Stepwise substitutions in a minibinder for a cyanobacterial anti-sigma factor antagonist

The target is an anti-sigma factor antagonist from Cyanophyceae.

Target sequence: MEIKTLTVEEVTLVELAGEVDANTVPMVQEKVLPLALPSTKIIIDLTKVSYMSSAGLRILLTLYRQTYAQDGKLVLVGLSSEIQDIMSVTGFLDFFTTCETLESGLKVLK

Starting minibinder: SRKERAIRLYKFFIKNFYRAGSKKNEETFLIYLSKVLKVVKILLTLGKEETKRAAFLVVLYFP

The two are predicted to dock like this:
């Protein structure tokens, strides 16, 4: 799994590639959670994510809670229909602002 | 339907445990499989919103 990070227009963009599961979540926790600084706007680009386990859902929720506690904002982009469906039936989707594309996510965060 | 929701959640939980268990221990995976089957049995008795709440808690606390 690969993680790429950059900043565009005061938004922190995080691209995840591969599978987000119990084996890879420690890397996400180490590299992504520290980016949730006070008042930070974050986009998680999931376009290249092929699989999300329960551990993956938990780390996304942790990131949501941390950004909320810091008065930041979090947007998920590029969810596959399979992952979005699982998030919906498990109640996880209700916590997140989601967009289909990076461009839409940037617009939502203005 | 209850059946469709239960099947989707079953497949999701099995894939979670299979991927985690295959690296740790086959016997541990079989124990988790037994737990998943018990959870699915309960989910088949629940309506849509109850299933959502139960599945949320399972995801939070289940490996």
């Amino acid at each position: 799994m690969e993680i790429k990070t950059l900043t565009v227009e005061e938004v922190t963009l995080v691209e995840l590639a591969g599978e987000v599961d119990a084996n890879t979540v420690p890397m996400v926790q180490e590299k992504v959670l520290p980016l949730a600084l006070p008042s930070t706007k974050i986009i998680i680009d999931l376009t290249k994510v092929s699989y999300m386990s329960s551990a993956g859902l938990r780390i996304l929720l942790t990131l949501y809670r941390q950004t909320y506690a810091q008065d930041g904002k979090l947007v998920l982009v590029g969810l596959s229909s399979e992952i979005q469906d699982i998030m919906s039936v498990t109640g996880f989707l209700d916590f997140f602002t989601t967009c289909e594309t990076l461009e839409s996510g940037l617009k939502v965060l203005k | 339907s209850r059946k469709e929701r239960a099947i989707r959640l079953y497949k999701f939980f099995i894939k979670n445990f299979y991927r985690a268990g295959s690296k740790k221990n086959e016997e541990t995976f079989l124990i988790y499989l037994s737990k998943v089957l018990k959870v699915v049995k309960i989910l088949l008795t629940l309506g849509k919103e109850e299933t959502k709440r139960a599945a949320f808690l399972v995801v939070l606390y289940f490996p």

All structures and binding changes here are computed predictions, not laboratory measurements.

Step 1 makes F56M and V59F in the starting design, which serves as the template. In binder helix 3, F56 rests against target L61, F92 and F95, while V59 sits among target S54, L57, T90 and F92. All told, the variant is predicted to bind much more weakly. No reliable pose emerges, and the template stands. Methionine may cover this hydrophobic patch poorly, or phenylalanine may overfill the space at 59.

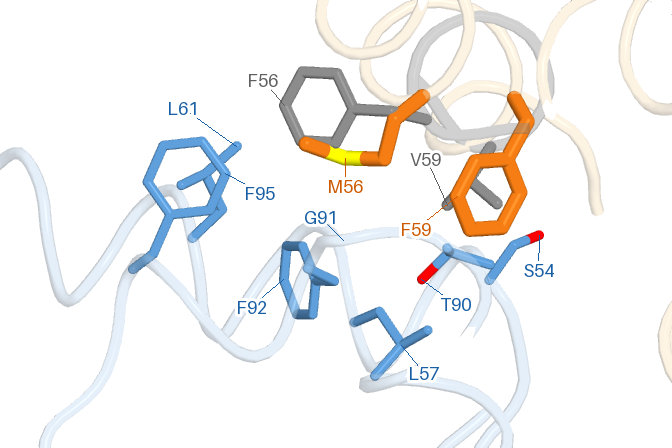
V59F and F56M near target L57, L61, F92 and F95, with old side chains gray, new ones orange and target residues blue. Only one of the repeated predictions is pictured each time, with dashes for its possible hydrogen bonds; only those that persist from model to model count as bonds in the text.

Step 2 is A55V, at a helix 3 alanine lying against target T90. The predicted binding outlook is strongly negative. The variant finds no convincing placement and is dropped. The helix probably approaches T90 too closely to admit a branched side chain.

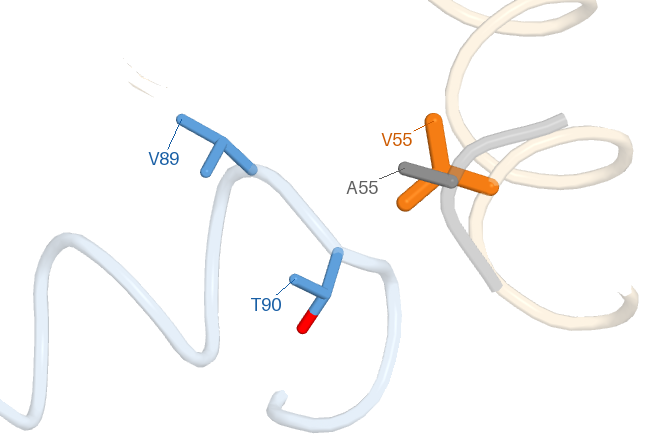
A55V beside target V89 and T90.

Step 3 pairs N16H with F62L. Binder N16, in helix 1, hydrogen-bonds to target Y51 and S54 and touches S53; the loop residue F62 makes a backbone hydrogen bond to target R58. Predicted affinity is sharply reduced, so neither is kept. L62 retains its bond and adds contact with S54, but H16 holds only to S54. The imidazole may be too bulky here, though either substitution could be responsible.

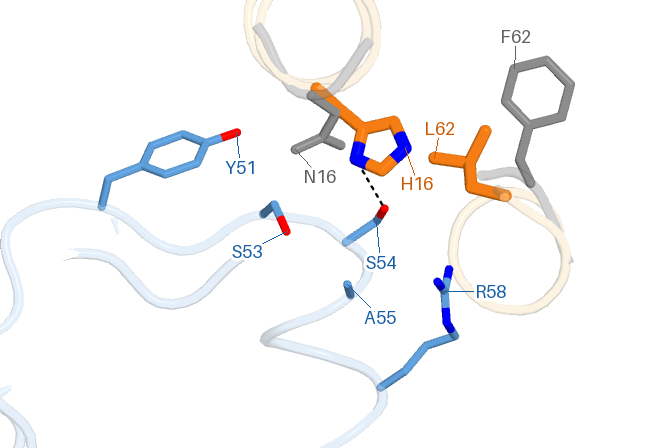
N16H and F62L with target Y51, S53, S54 and R58.

Step 4 combines K52V and F56L. Binder K52 lies against target G91 and forms a salt bridge with D94, one helical turn from F56 on its hydrophobic patch. Modelled binding is far weaker than the template's. No dependable pose forms, and the pair is discarded. Losing the charge pair, the aromatic ring or both could explain this.

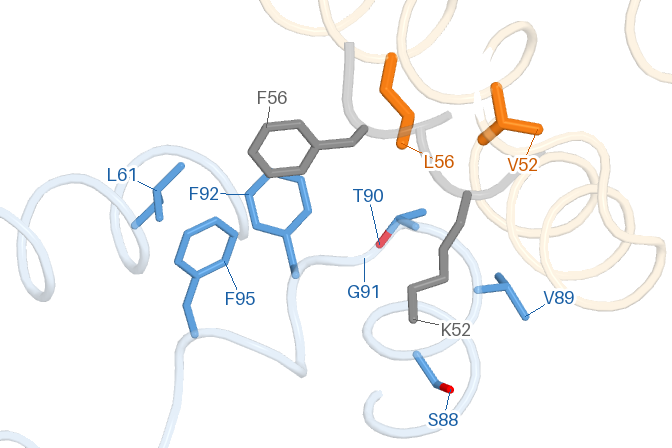
F56L and K52V laid onto the earlier design's pose, near target L61, G91, F92 and F95.

Step 5 is N16S alone, replacing the binder asparagine that contacts target Y51, S53 and S54. The variant is expected to bind more strongly and becomes the template. S16 gives up Y51 and S53 but keeps the hydrogen bond to the S54 backbone and nestles against that residue. Binder R19 gains packing with target D21, and binder P63 a backbone hydrogen bond to S54. A shorter side chain plausibly lets helix 1 seat better.

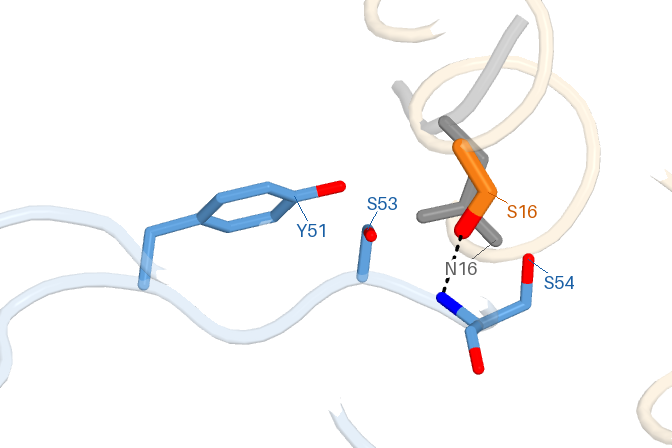
N16S next to target Y51, S53 and S54.

Step 6 makes R19Y and V59F. Binder R19 forms salt bridges with target E19 and D21 and leans on Y51; V59 occupies the site by target L57 and F92. Overall, the computed binding is much weaker. Without a credible pose, the variant is set aside. Tyrosine cannot pair with the acids by charge, and V59F again risks crowding, but their effects cannot be separated.

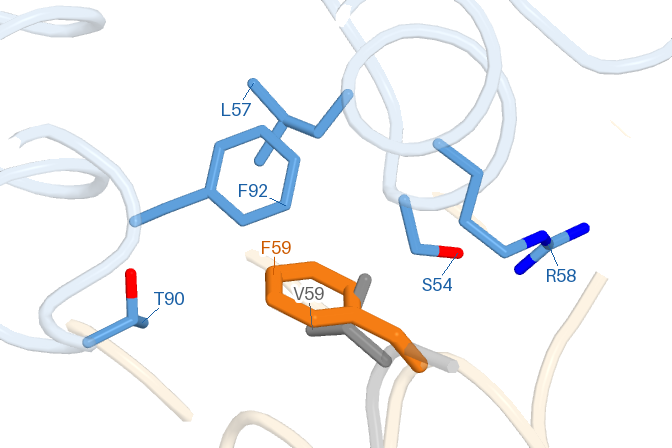
V59F among target S54, L57, R58, T90 and F92.

Step 7 tries R19K with A20V. Binder R19 bridges target E19 and D21, and the loop residue A20 only grazes target A22. The outlook for binding is predicted to be negative, and the template stays. K19 preserves the salt bridges, V20 brushes target A22 and N23, and binder S16 loses its packing on S54. Lysine may hold the acids less well than arginine's broad guanidinium group, or valine may shift the loop.

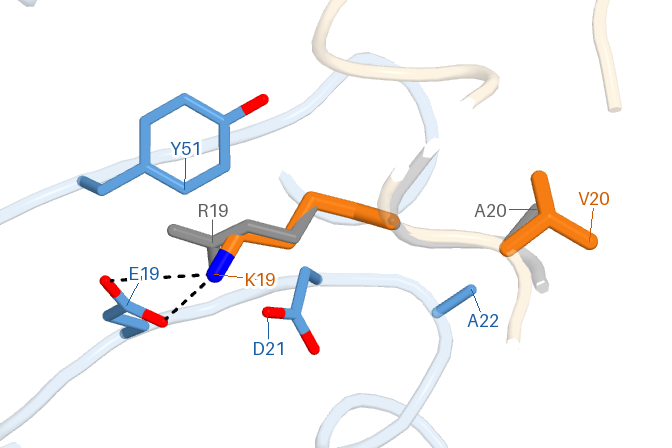
R19K and A20V near target E19, D21, A22 and Y51.

Step 8 introduces E4K in binder helix 1 and G21N in the loop that follows it. Neither original residue touches the target consistently. Predicted affinity improves, and both pass into the template. K4 and N21 also lack steady contacts at this stage, so contacts do not explain the gain. Added positive charge might suit the target's acidic residues, or replacing glycine might stiffen the loop.

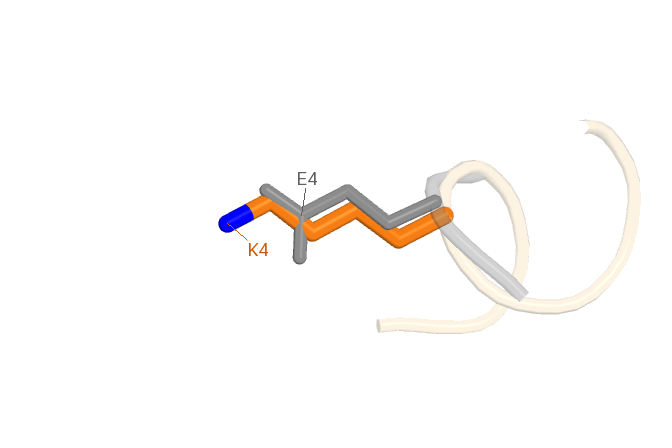
E4K, with no target residue close enough to be drawn.

Step 9 is S16N, restoring asparagine where binder S16 packs against target S54 and bonds to its backbone. Assessed against the template, modelled binding is much weaker, so serine stays. N16 recovers hydrogen bonds to target Y51 and S54 and touches S53, but loses the S54 backbone bond, while binder R19 shifts its packing from target D21 to E19. Together with step 5, this suggests that a compact fit matters more here than reaching Y51.

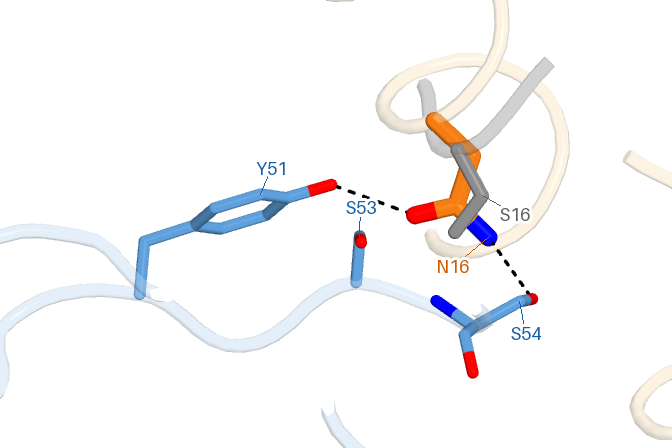
S16N beside target Y51, S53 and S54.

Step 10 joins K15R and I31K. Binder K15 lies against target Y51, and I31, in helix 2, has no lasting target contact. The variant is predicted to bind about as strongly as the template and is not adopted. R15 rests on Y51 as lysine did, and K31 makes no steady contact, consistent with little change.

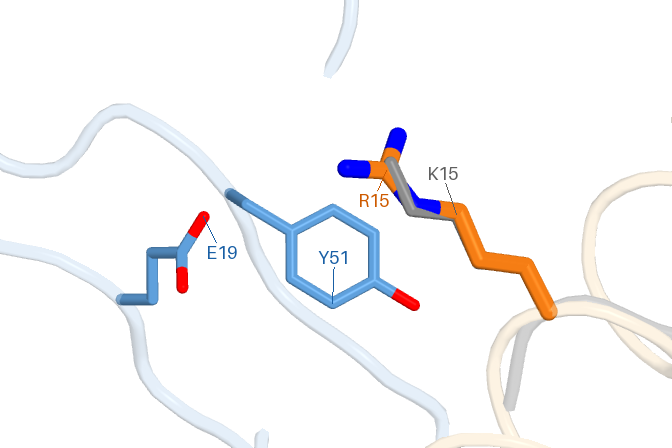
K15R with target E19 and Y51.

Step 11 makes F12W and K15R. Binder F12 fits among target S53, S54, L57 and I86, one turn from K15 on target Y51. On balance, the variant is predicted to bind more weakly, and it is left behind. W12 keeps the old contacts, reaches Y51 and hydrogen-bonds to the target M52 backbone; R15 still lies on Y51. Since K15R was part of a neutral pair in step 10, suspicion falls on the indole, which may be too large despite its added contacts.

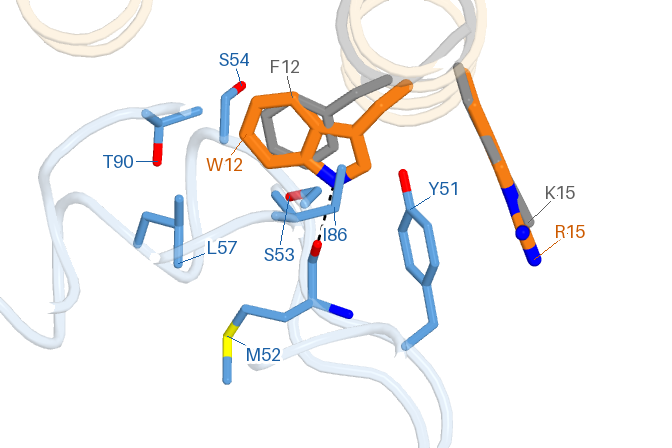
F12W and K15R near target Y51, M52, S53, S54, L57 and I86.

Step 12 couples K15R with L46Y. Binder K15 touches target Y51, whereas L46, in helix 2, has no regular target partner. The computed binding outlook is positive, and this variant becomes the template. R15 now adds a salt bridge to target E19, while Y46 makes no steady contact. Binder R5 gains a salt bridge to target D85 and contact with V89, and binder R8 reaches target E82. Helix 1 seems better anchored, but K15R brought no gain in its earlier pairings, so the credit stays with the pair.

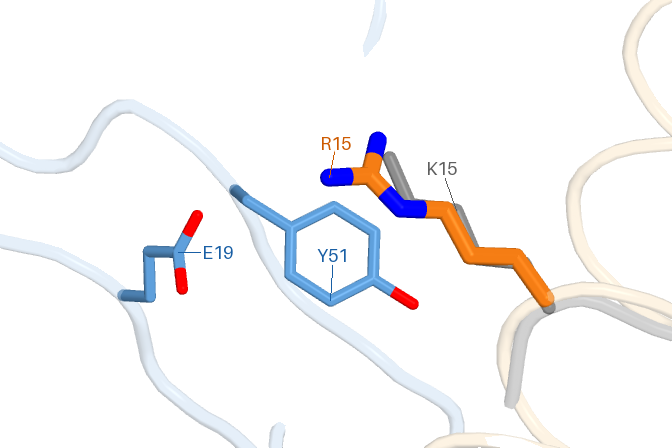
K15R alongside target E19 and Y51.

Step 13 makes L9N and K52W. Binder L9 packs against target V89, and K52 pairs with target D94 beside G91. Expected affinity falls steeply. The variant has no trustworthy pose and is rejected. Asparagine puts a polar amide against a hydrophobic residue, and tryptophan trades a salt bridge for bulk; either could be costly.

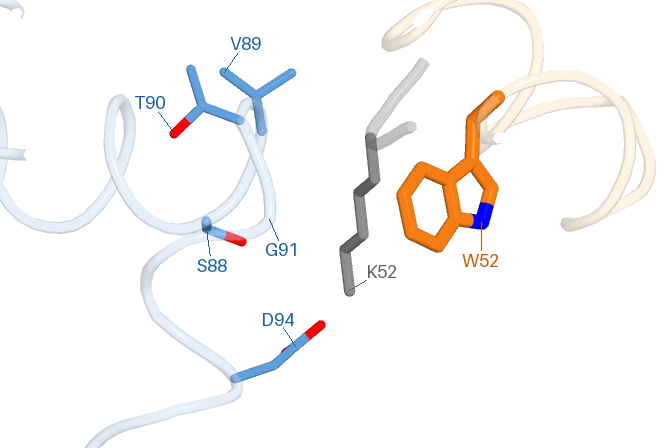
K52W laid onto the earlier design's pose, near target T90, G91 and D94.

Step 14 is R5F with L43N. Binder R5 pairs with target D85, and both it and L43, in helix 2, touch target V89. Predicted binding lies far below the template's. No pose is well supported, and neither substitution is retained. Removing a charge pair while thinning the nonpolar cover over V89 is a plausible cause, and N43 might also disturb the binder's fold.

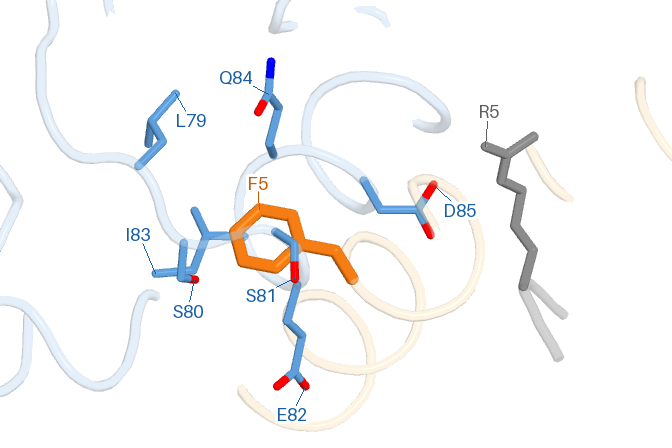
R5F laid onto the earlier design's pose, near target E82, Q84 and D85.

Step 15 combines R19E and F56L. Binder R19 engages target E19, D21 and Y51. F56 covers target L61, F92 and F95 and shares a backbone hydrogen bond with T90. The variant is expected to bind far less strongly. It reaches no reliable pose, leaving the template in place. Glutamate would face acidic residues and likely be repelled, while leucine offers less surface than phenylalanine.

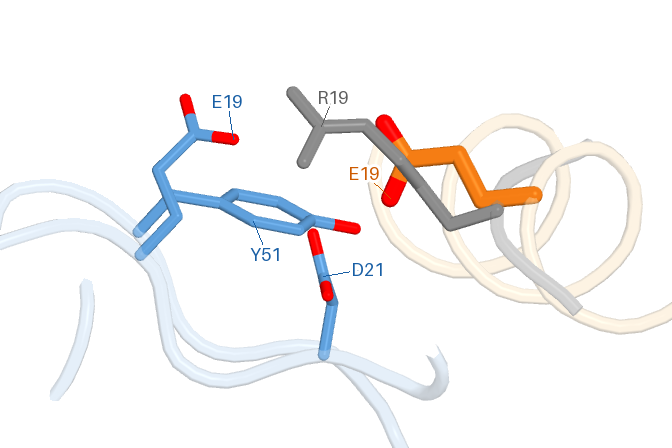
R19E facing target E19, D21 and Y51.

Step 16 makes K52V and F56M, replacing the binder's partner for target D94 and its ring on target L61, F92 and F95. Taken together, they are predicted to weaken binding greatly. The pose is again uncertain, and both are dropped. As in step 4, a lost salt bridge and lost aromatic packing are both candidates.

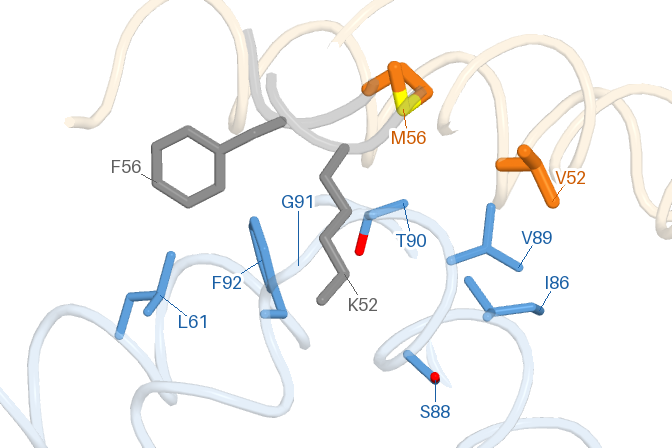
F56M and K52V near target L61, T90, G91 and F92.

Step 17 is F13L, at a binder helix 1 residue that only skims target S54. The predicted outlook for binding is about neutral, and the template is retained. L13 skims S54 too, and binder P63 loses a backbone hydrogen bond to target R58. This peripheral position apparently accepts either hydrophobic side chain.

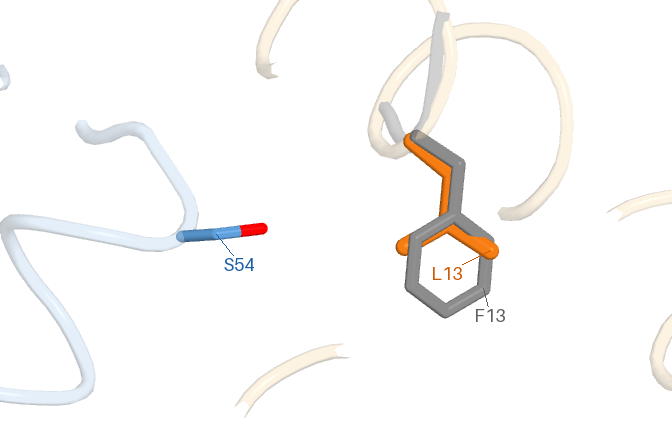
F13L near target S54.

The best design is the template from step 12, carrying E4K, K15R, N16S, G21N and L46Y. It is predicted to bind far better than the start, with a confidently modelled interface in which binder N21 now hydrogen-bonds to the backbone of target A22.

Final sequence: SRKKRAIRLYKFFIRSFYRANSKKNEETFLIYLSKVLKVVKILLTYGKEETKRAAFLVVLYFP

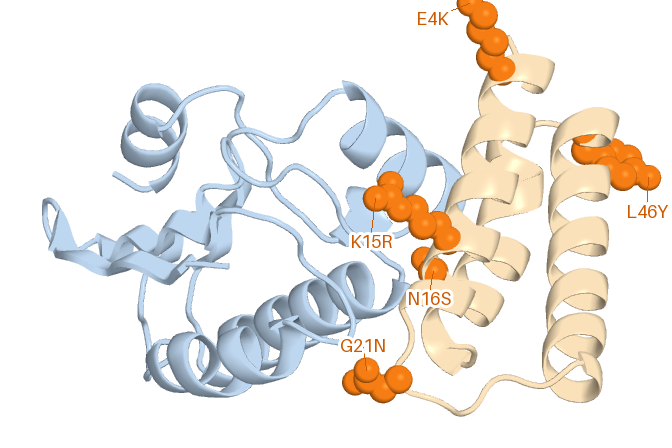
The whole final complex, target pale blue and binder pale orange, with side chains that differ from the start as orange spheres.

The predictions favor closely fitted hydrophobic side chains on binder helices 1 and 3: F12 against target L57 and I86, F56 over L61, F92 and F95, V59 between L57, T90 and F92, and L9 and L43 on V89. They favor small residues at close approaches, with the clearest evidence for serine at binder position 16 against target S54 and alanine at 55 against T90. Around this core they favor positive charges facing the target's acids: binder R5 and R8 at D85, R15 at E19, R19 at E19 and D21, and K52 at D94. Backbone hydrogen bonds from the binder's C-terminal end to target R58 complete the interface.

The predictions argue against larger residues at binder positions 16 and 55. Less certainly, because these substitutions came in pairs, they disfavor extra bulk at 12 and 59, losing the ring at 56, polar residues at 9 and 43, removing the positive charge at 5, 19 or 52, and even lysine in place of R19.